# Fitting a helical minibinder to a DUF5340 protein

A long strip of hydrophobic side chains, interrupted by polar and charged groups, poses a double problem: a binder must cover the greasy surface while accommodating groups that would otherwise bond to water. The target here, a DUF5340 domain-containing protein from Cyanophyceae, presented such a site to a 65-residue minibinder.

Target sequence: MKPIPLPSHVHYELLLQLLERKTLAAVEQQPALKEQVQQMIISLRKAFAQQKQLEDICKQTQVSFECRWSLNSVAAPFDESPNIPSQTPSNVNHT

Starting binder: MESDESLSSRIKKAVLEPMRELFRVAKQLERIFGNFIGSPDIIEIVKEILEEILEIWYEILRQFS

Predicted complex (target, then binder):
């Protein structure tokens, strides 16, 4: 009866967006740091894919899971509309 | 690999892989931005979100231990 709590996909996508759009830009002139940030992005994408594999295992074994948005109020105070940024038709988050 | 393991054993193994990768991200974040926390709002946000993700994964392990 207890669903497995999983991070929302938005947490991963927000991290990836911050790393790819803000952090890589900040280290653009430092190739060694840029490579390290790219390694973080690769590892984070791998973890995200592995979460999707766990979700598949849960479906196969009839284990329910639920997405958690926040254990504290990080996502709630400034990001109430977690949209996938594949298409940005409504951009309420300016940062 | 296809032993008749319990459901919780299979879930526990599937949890450890992403946790290992997320720990790698946390270590890299600390090395790149280290103790230099005094300036960037972006780095603080990245750290907080990553720690939130990790805490949820720790909660999963507690349910299956």
């Amino acid at each position: 009866m207890k669903p497995i709590p999983l991070p929302s996909h938005v947490h991963y996508e927000l991290l990836l967006q911050l790393l790819e759009r803000k952090t890589l830009a900040a280290v653009e002139q430092q190739p060694a740091l840029k490579e390290q940030v790219q390694q973080m992005i690769i590892s984070l994408r791998k973890a995200f894919a592995q979460q999707k594999q766990l979700e598949d295992i849960c479906k196969q074994t009839q284990v329910s899971f639920e997405c958690r948005w926040s254990l504290n109020s990080v996502a709630a105070p400034f990001d109430e509309s977690p949209n996938i940024p594949s298409q940005t038709p409504s951009n309420v988050n300016h940062t | 690999m296809e032993s008749d393991e319990s459901l919780s054993s299979r879930i526990k193994k599937a949890v450890l892989e992403p946790m290992r990768e997320l720990f790698r991200v946390a270590k890299q974040l600390e090395r790149i931005f280290g103790n230099f926390i005094g300036s960037p709002d972006i780095i603080e946000i990245v750290k907080e979100i990553l720690e939130e993700i990790l805490e949820i994964w720790y909660e999963i392990l507690r349910q299956f231990s």

The binder's first helix lay along the target from Leu33 to Val63. Its second covered target residues from Ile4 to Lys22 and reached Arg68 and Ser70.

All structures and binding effects were computed, not measured. Each mutant was built from and compared with the best design so far, called the reference, and its mutations were kept only when it did better.

## Ile53Tyr and Ile60Val

This pair was predicted to make the binder less potent. Ile53 had rested against the target's Pro7, His11 and Tyr12. Tyrosine added target Leu15 and backbone hydrogen bonds, while Val60 kept target Ile4 and Pro5. However, binder Trp57 lost its hydrogen bond to target Tyr12, suggesting that the bulky ring disturbed its neighbors.

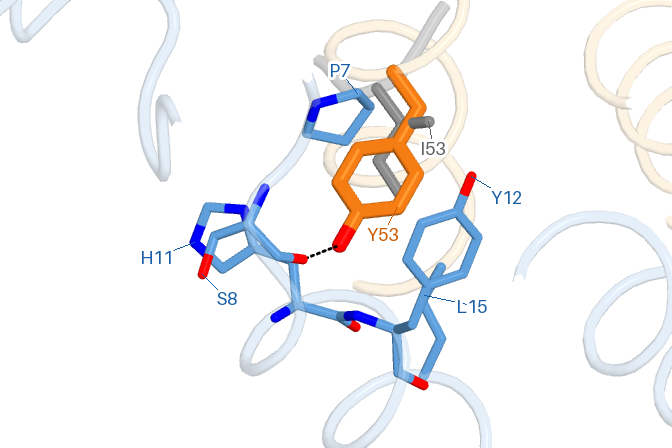
Ile53Tyr near Pro7, His11, Tyr12 and Leu15, with the old side chain gray, the new one orange and these target residues blue. Dashes in these pictures mark polar contacts in a single prediction; the description keeps to bonds found in a majority of the models.

## Leu22Ala

Due to Leu22Ala, the modelled interaction was undermined. Leucine had sat against target Ala47, which the lone methyl group hardly reached. A small target residue probably needs a larger partner to fill the space.

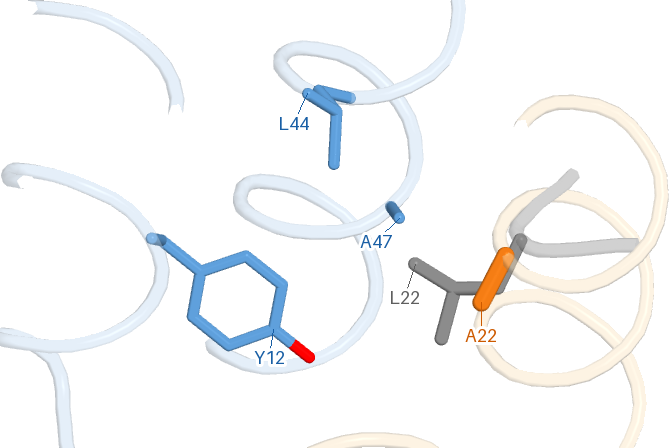
Leu22Ala with target Tyr12, Leu44 and Ala47.

## Leu29Phe and Ile42Tyr

With these mutations, predicted binding improved, and both entered the reference. Phe29 kept leucine's contact with target Met40. Tyr42 still lay against target Leu18 and Lys22, but added hydrogen bonds to Thr23 and the Leu18 backbone, which isoleucine's side chain cannot make. Either ring could have supplied the gain.

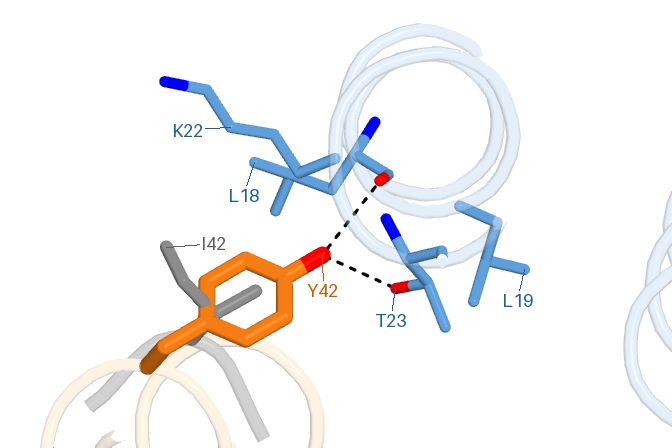
Ile42Tyr with target Leu18, Leu19, Lys22 and Thr23.

## Tyr42Arg and Ile53Leu

In the computational screen, this pair was predicted to weaken binding. Arg42 lost tyrosine's hydrogen bonds and touched only target Lys22, another positive residue. Leu53 retained isoleucine's partners and reached target Leu15, which binder Leu50 no longer touched. The losses at position 42 seemed the likelier cause.

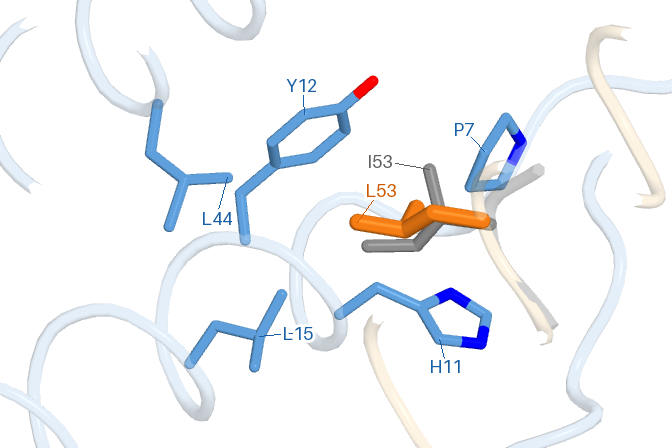
Ile53Leu with target Pro7, His11, Tyr12 and Leu15.

## Arg10Asn and Glu52Asp

These mutations left the binder about equally potent in the prediction. Arg10 had only grazed the target, so asparagine had little to lose. The shorter Asp52 drew back from target His11 and Ser70, giving up a hydrogen bond to the serine at no evident cost.

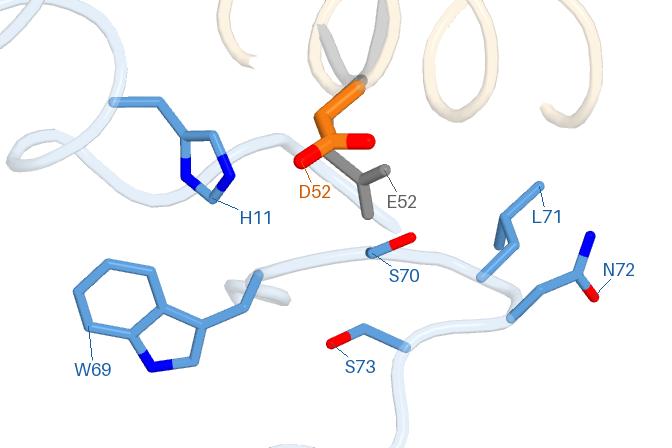
Glu52Asp with target His11, Ser70 and Leu71.

## Phe29His

Due to Phe29His alone, the predicted interaction was severely undermined. Histidine still touched target Met40, though binder Glu21 lost packing against target Lys46 and Ala47. The contacts hardly explained so large a drop; burying a polar ring in greasy surroundings may have been costly.

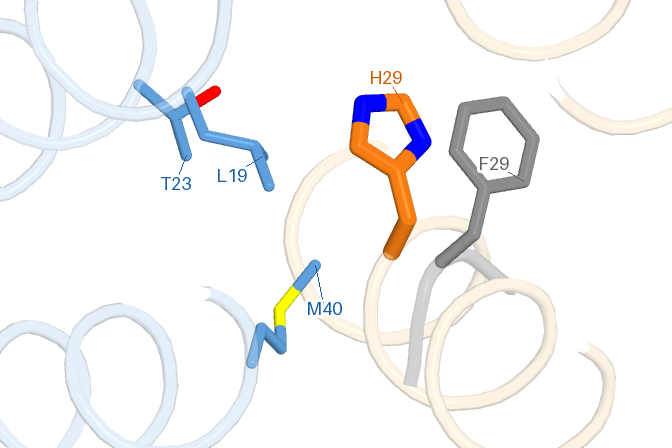
Phe29His with target Leu19, Thr23 and Met40, the old binder laid onto the new pose.

## Glu21Met, Leu50Gln and Ile56Met

With this trio, predicted binding weakened sharply, and the binder could not be placed reliably. Glu21 had formed a salt bridge with target Lys46, Leu50 had met target Leu15, and Ile56 had covered target Pro5 through Pro7. Removing a charge pair while making a hydrophobic contact polar may have been too much.

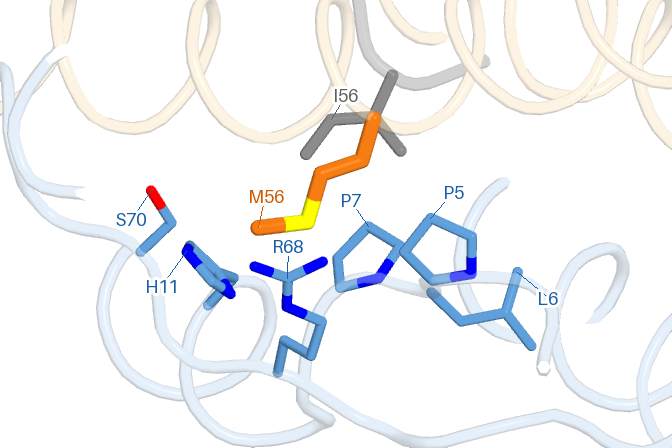
Ile56Met with target Pro5, Leu6 and Pro7.

## Glu59Asp

Glu59Asp was predicted to leave binding essentially unchanged. One carbon shorter, aspartate lost the salt bridge to target Arg68 and only brushed target Pro5. That bridge apparently contributed little, as often happens when water competes for both charges.

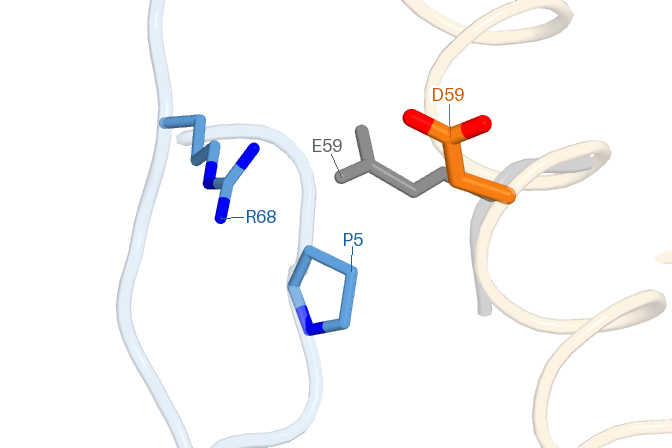
Glu59Asp with target Pro5 and Arg68.

## Glu21Gly, Leu22Asp and Ile53Thr

Together, these were predicted to render the binder far less potent, and no trustworthy arrangement emerged. Glycine removed the bridge to target Lys46, aspartate put a charge where leucine had met target Ala47, and threonine offered target Pro7 and Tyr12 less hydrophobic surface. Glycine and aspartate may also have destabilized the helix.

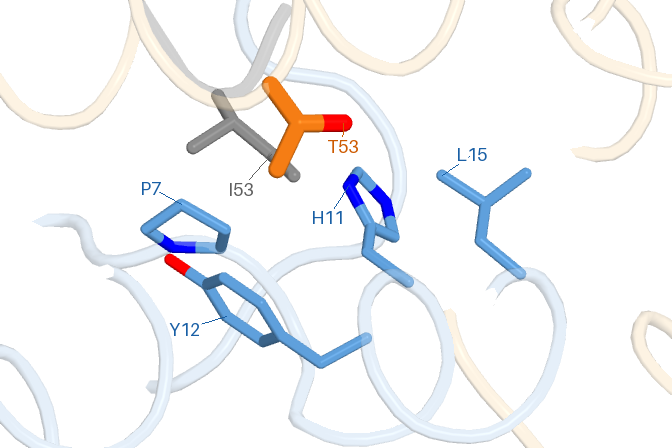
Ile53Thr with target Pro7, His11, Tyr12 and Leu15.

## Leu7Ala and Phe36Thr

The modelled interaction was largely undisturbed by this pair. Ala7 still reached target Thr61. In the binder's loop, Thr36 lost phenylalanine's contact with target Val27, but neighboring Asn35 and Ile37 settled against target Leu33, perhaps compensating.

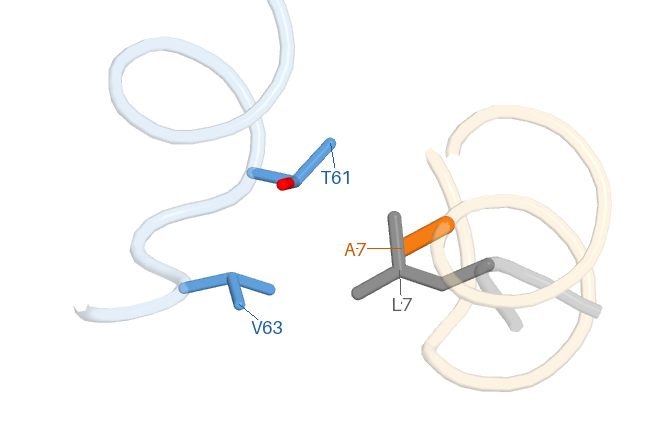
Leu7Ala with target Thr61 and Val63.

## Leu7Val, Ser8Gln and Val46Met

With these three, predicted binding improved, and all were carried forward. Val46 had scarcely reached the target, whereas the longer, flexible methionine nestled against its Leu15, Leu18 and Leu19. Val7 kept target Thr61, and position 8 made no lasting contact before or after. Met46 was thus the likeliest contributor, though it was never tested alone. The gain came even though binder Tyr42 lost hydrogen bonds.

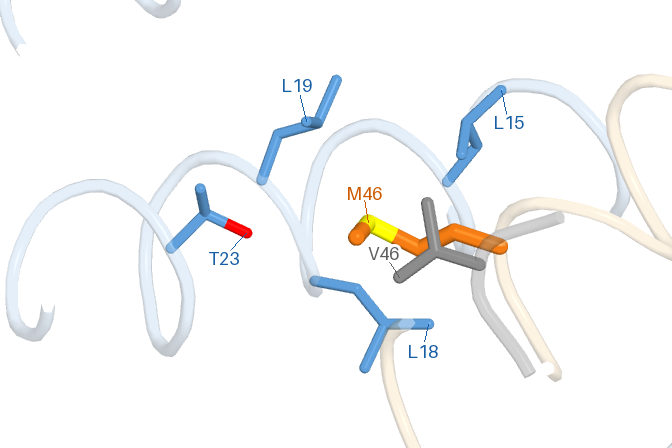
Val46Met with target Leu15, Leu18 and Leu19.

## Ile49Val

The screen predicted about the same binding for Ile49Val. Valine preserved the contact with target His11, so isoleucine's extra carbon appeared dispensable.

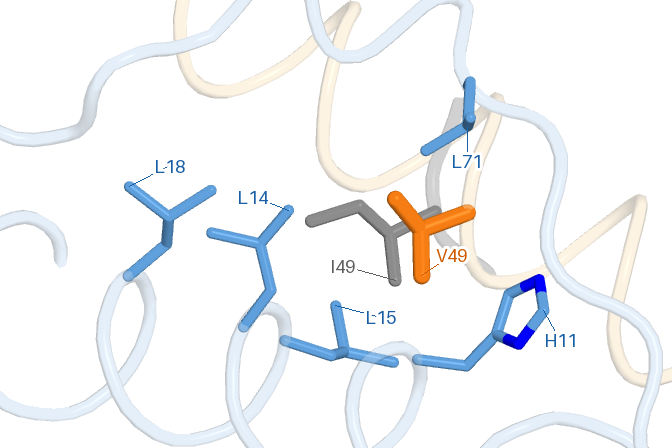
Ile49Val with target His11, Leu14, Leu15 and Leu71.

## Gln63Arg

Gln63Arg was predicted to make the binder more potent and joined the reference. Glutamine had skimmed the target's Pro3, Ile4 and Pro5. Arginine, longer and rich in hydrogen bond donors, bonded to the backbone of target Lys2 and Pro3. Those bonds presumably outweighed repulsion from the nearby lysine.

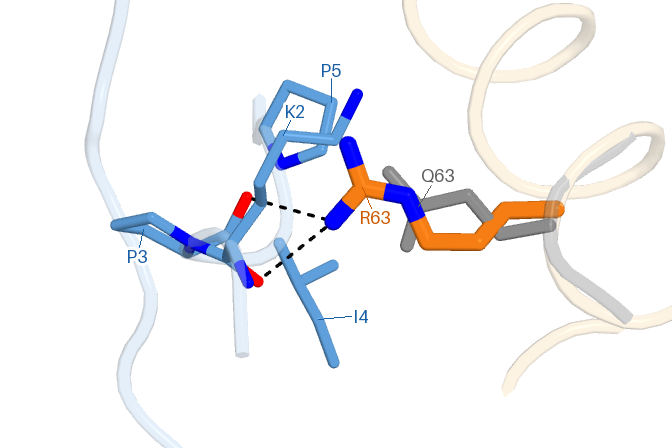
Gln63Arg with target Lys2, Pro3, Ile4 and Pro5.

## Glu52Asp

Tried alone, Glu52Asp left the computed interaction essentially undisturbed. Glutamate had hydrogen-bonded to target His11 and Ser70 and leaned on Leu71; aspartate made only glancing contact. Once again, this polar network seemed to add little.

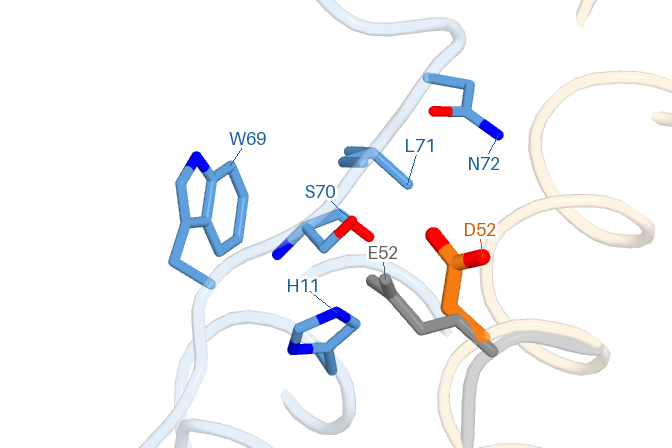
Glu52Asp with target His11, Ser70, Leu71 and Asn72.

## Glu17Gln

With Glu17Gln, predicted binding held steady. The two similarly shaped side chains both lay against target Gln50, suggesting that the charge was unimportant.

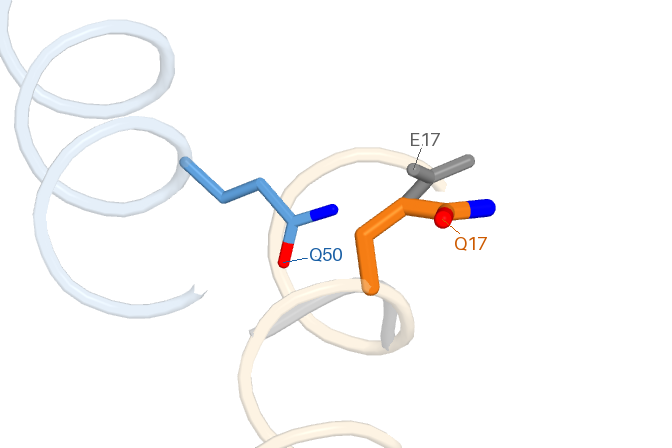
Glu17Gln with target Gln50.

## Pro18Ile and Ile60Val

This pair was predicted to strengthen binding, and both mutations were kept. Pro18 had touched target Ala47 and Gln50; isoleucine met Gln50, Gln51 and Leu54. Replacing a mid-helix proline also restores a backbone hydrogen bond donor, which may have steadied the helix. Val60 retained target Ile4 and Pro5, making Ile18 the more plausible, though unproven, source of the gain.

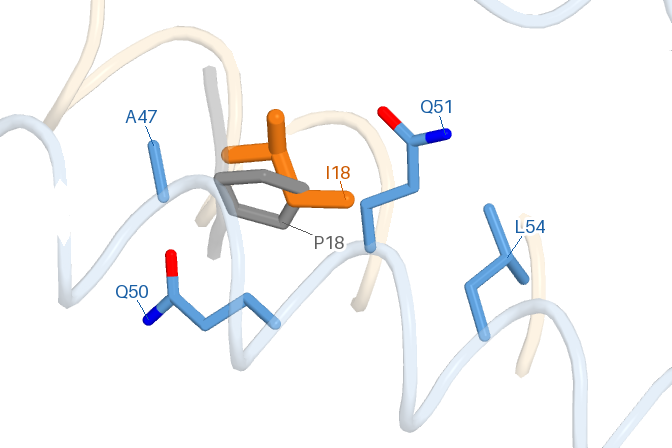
Pro18Ile with target Ala47, Gln50, Gln51 and Leu54.

## The resulting design

This last mutant was the best overall, with a confidently modelled interface and far better predicted binding than the start. It carried Leu7Val, Ser8Gln, Pro18Ile, Leu29Phe, Ile42Tyr, Val46Met, Ile60Val and Gln63Arg.

Final binder: MESDESVQSRIKKAVLEIMRELFRVAKQFERIFGNFIGSPDYIEIMKEILEEILEIWYEVLRRFS

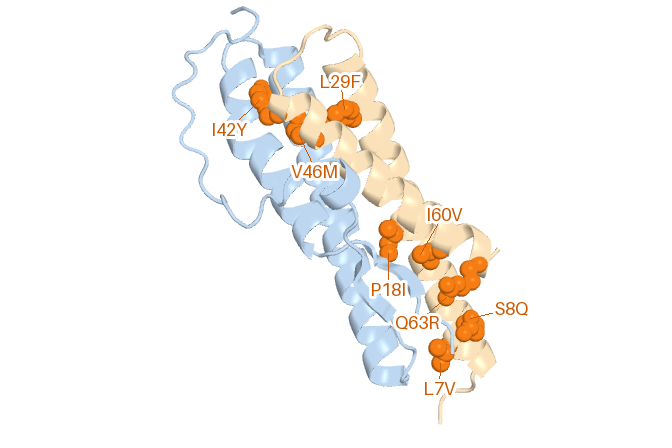
The final complex, with the target pale blue, the binder pale orange and side chains that differ from the start as orange spheres.

## What this target wants

The predictions favored hydrophobic coverage along both binder helices. Single mutations supported leucine at 22, opposite target Ala47, and a nonpolar side chain such as phenylalanine at 29, against target Met40. Combined mutations pointed to isoleucine at 18, tyrosine at 42, and methionine at 46 to reach the target's leucine cluster. Binder Ile53 looked worth keeping, since every mutant replacing it fared worse, although each had other changes. Binder Val25 and Trp57 were well packed but untested.

Among polar contacts, the predictions favored arginine at 63, reaching the target's backbone, and tolerated shorter acids at 52 and 59. They argued against shrinking residue 22 or placing histidine at 29 and, less specifically, against removing binder Glu21's salt bridge while putting polar groups into the hydrophobic face at 22, 50 or 53.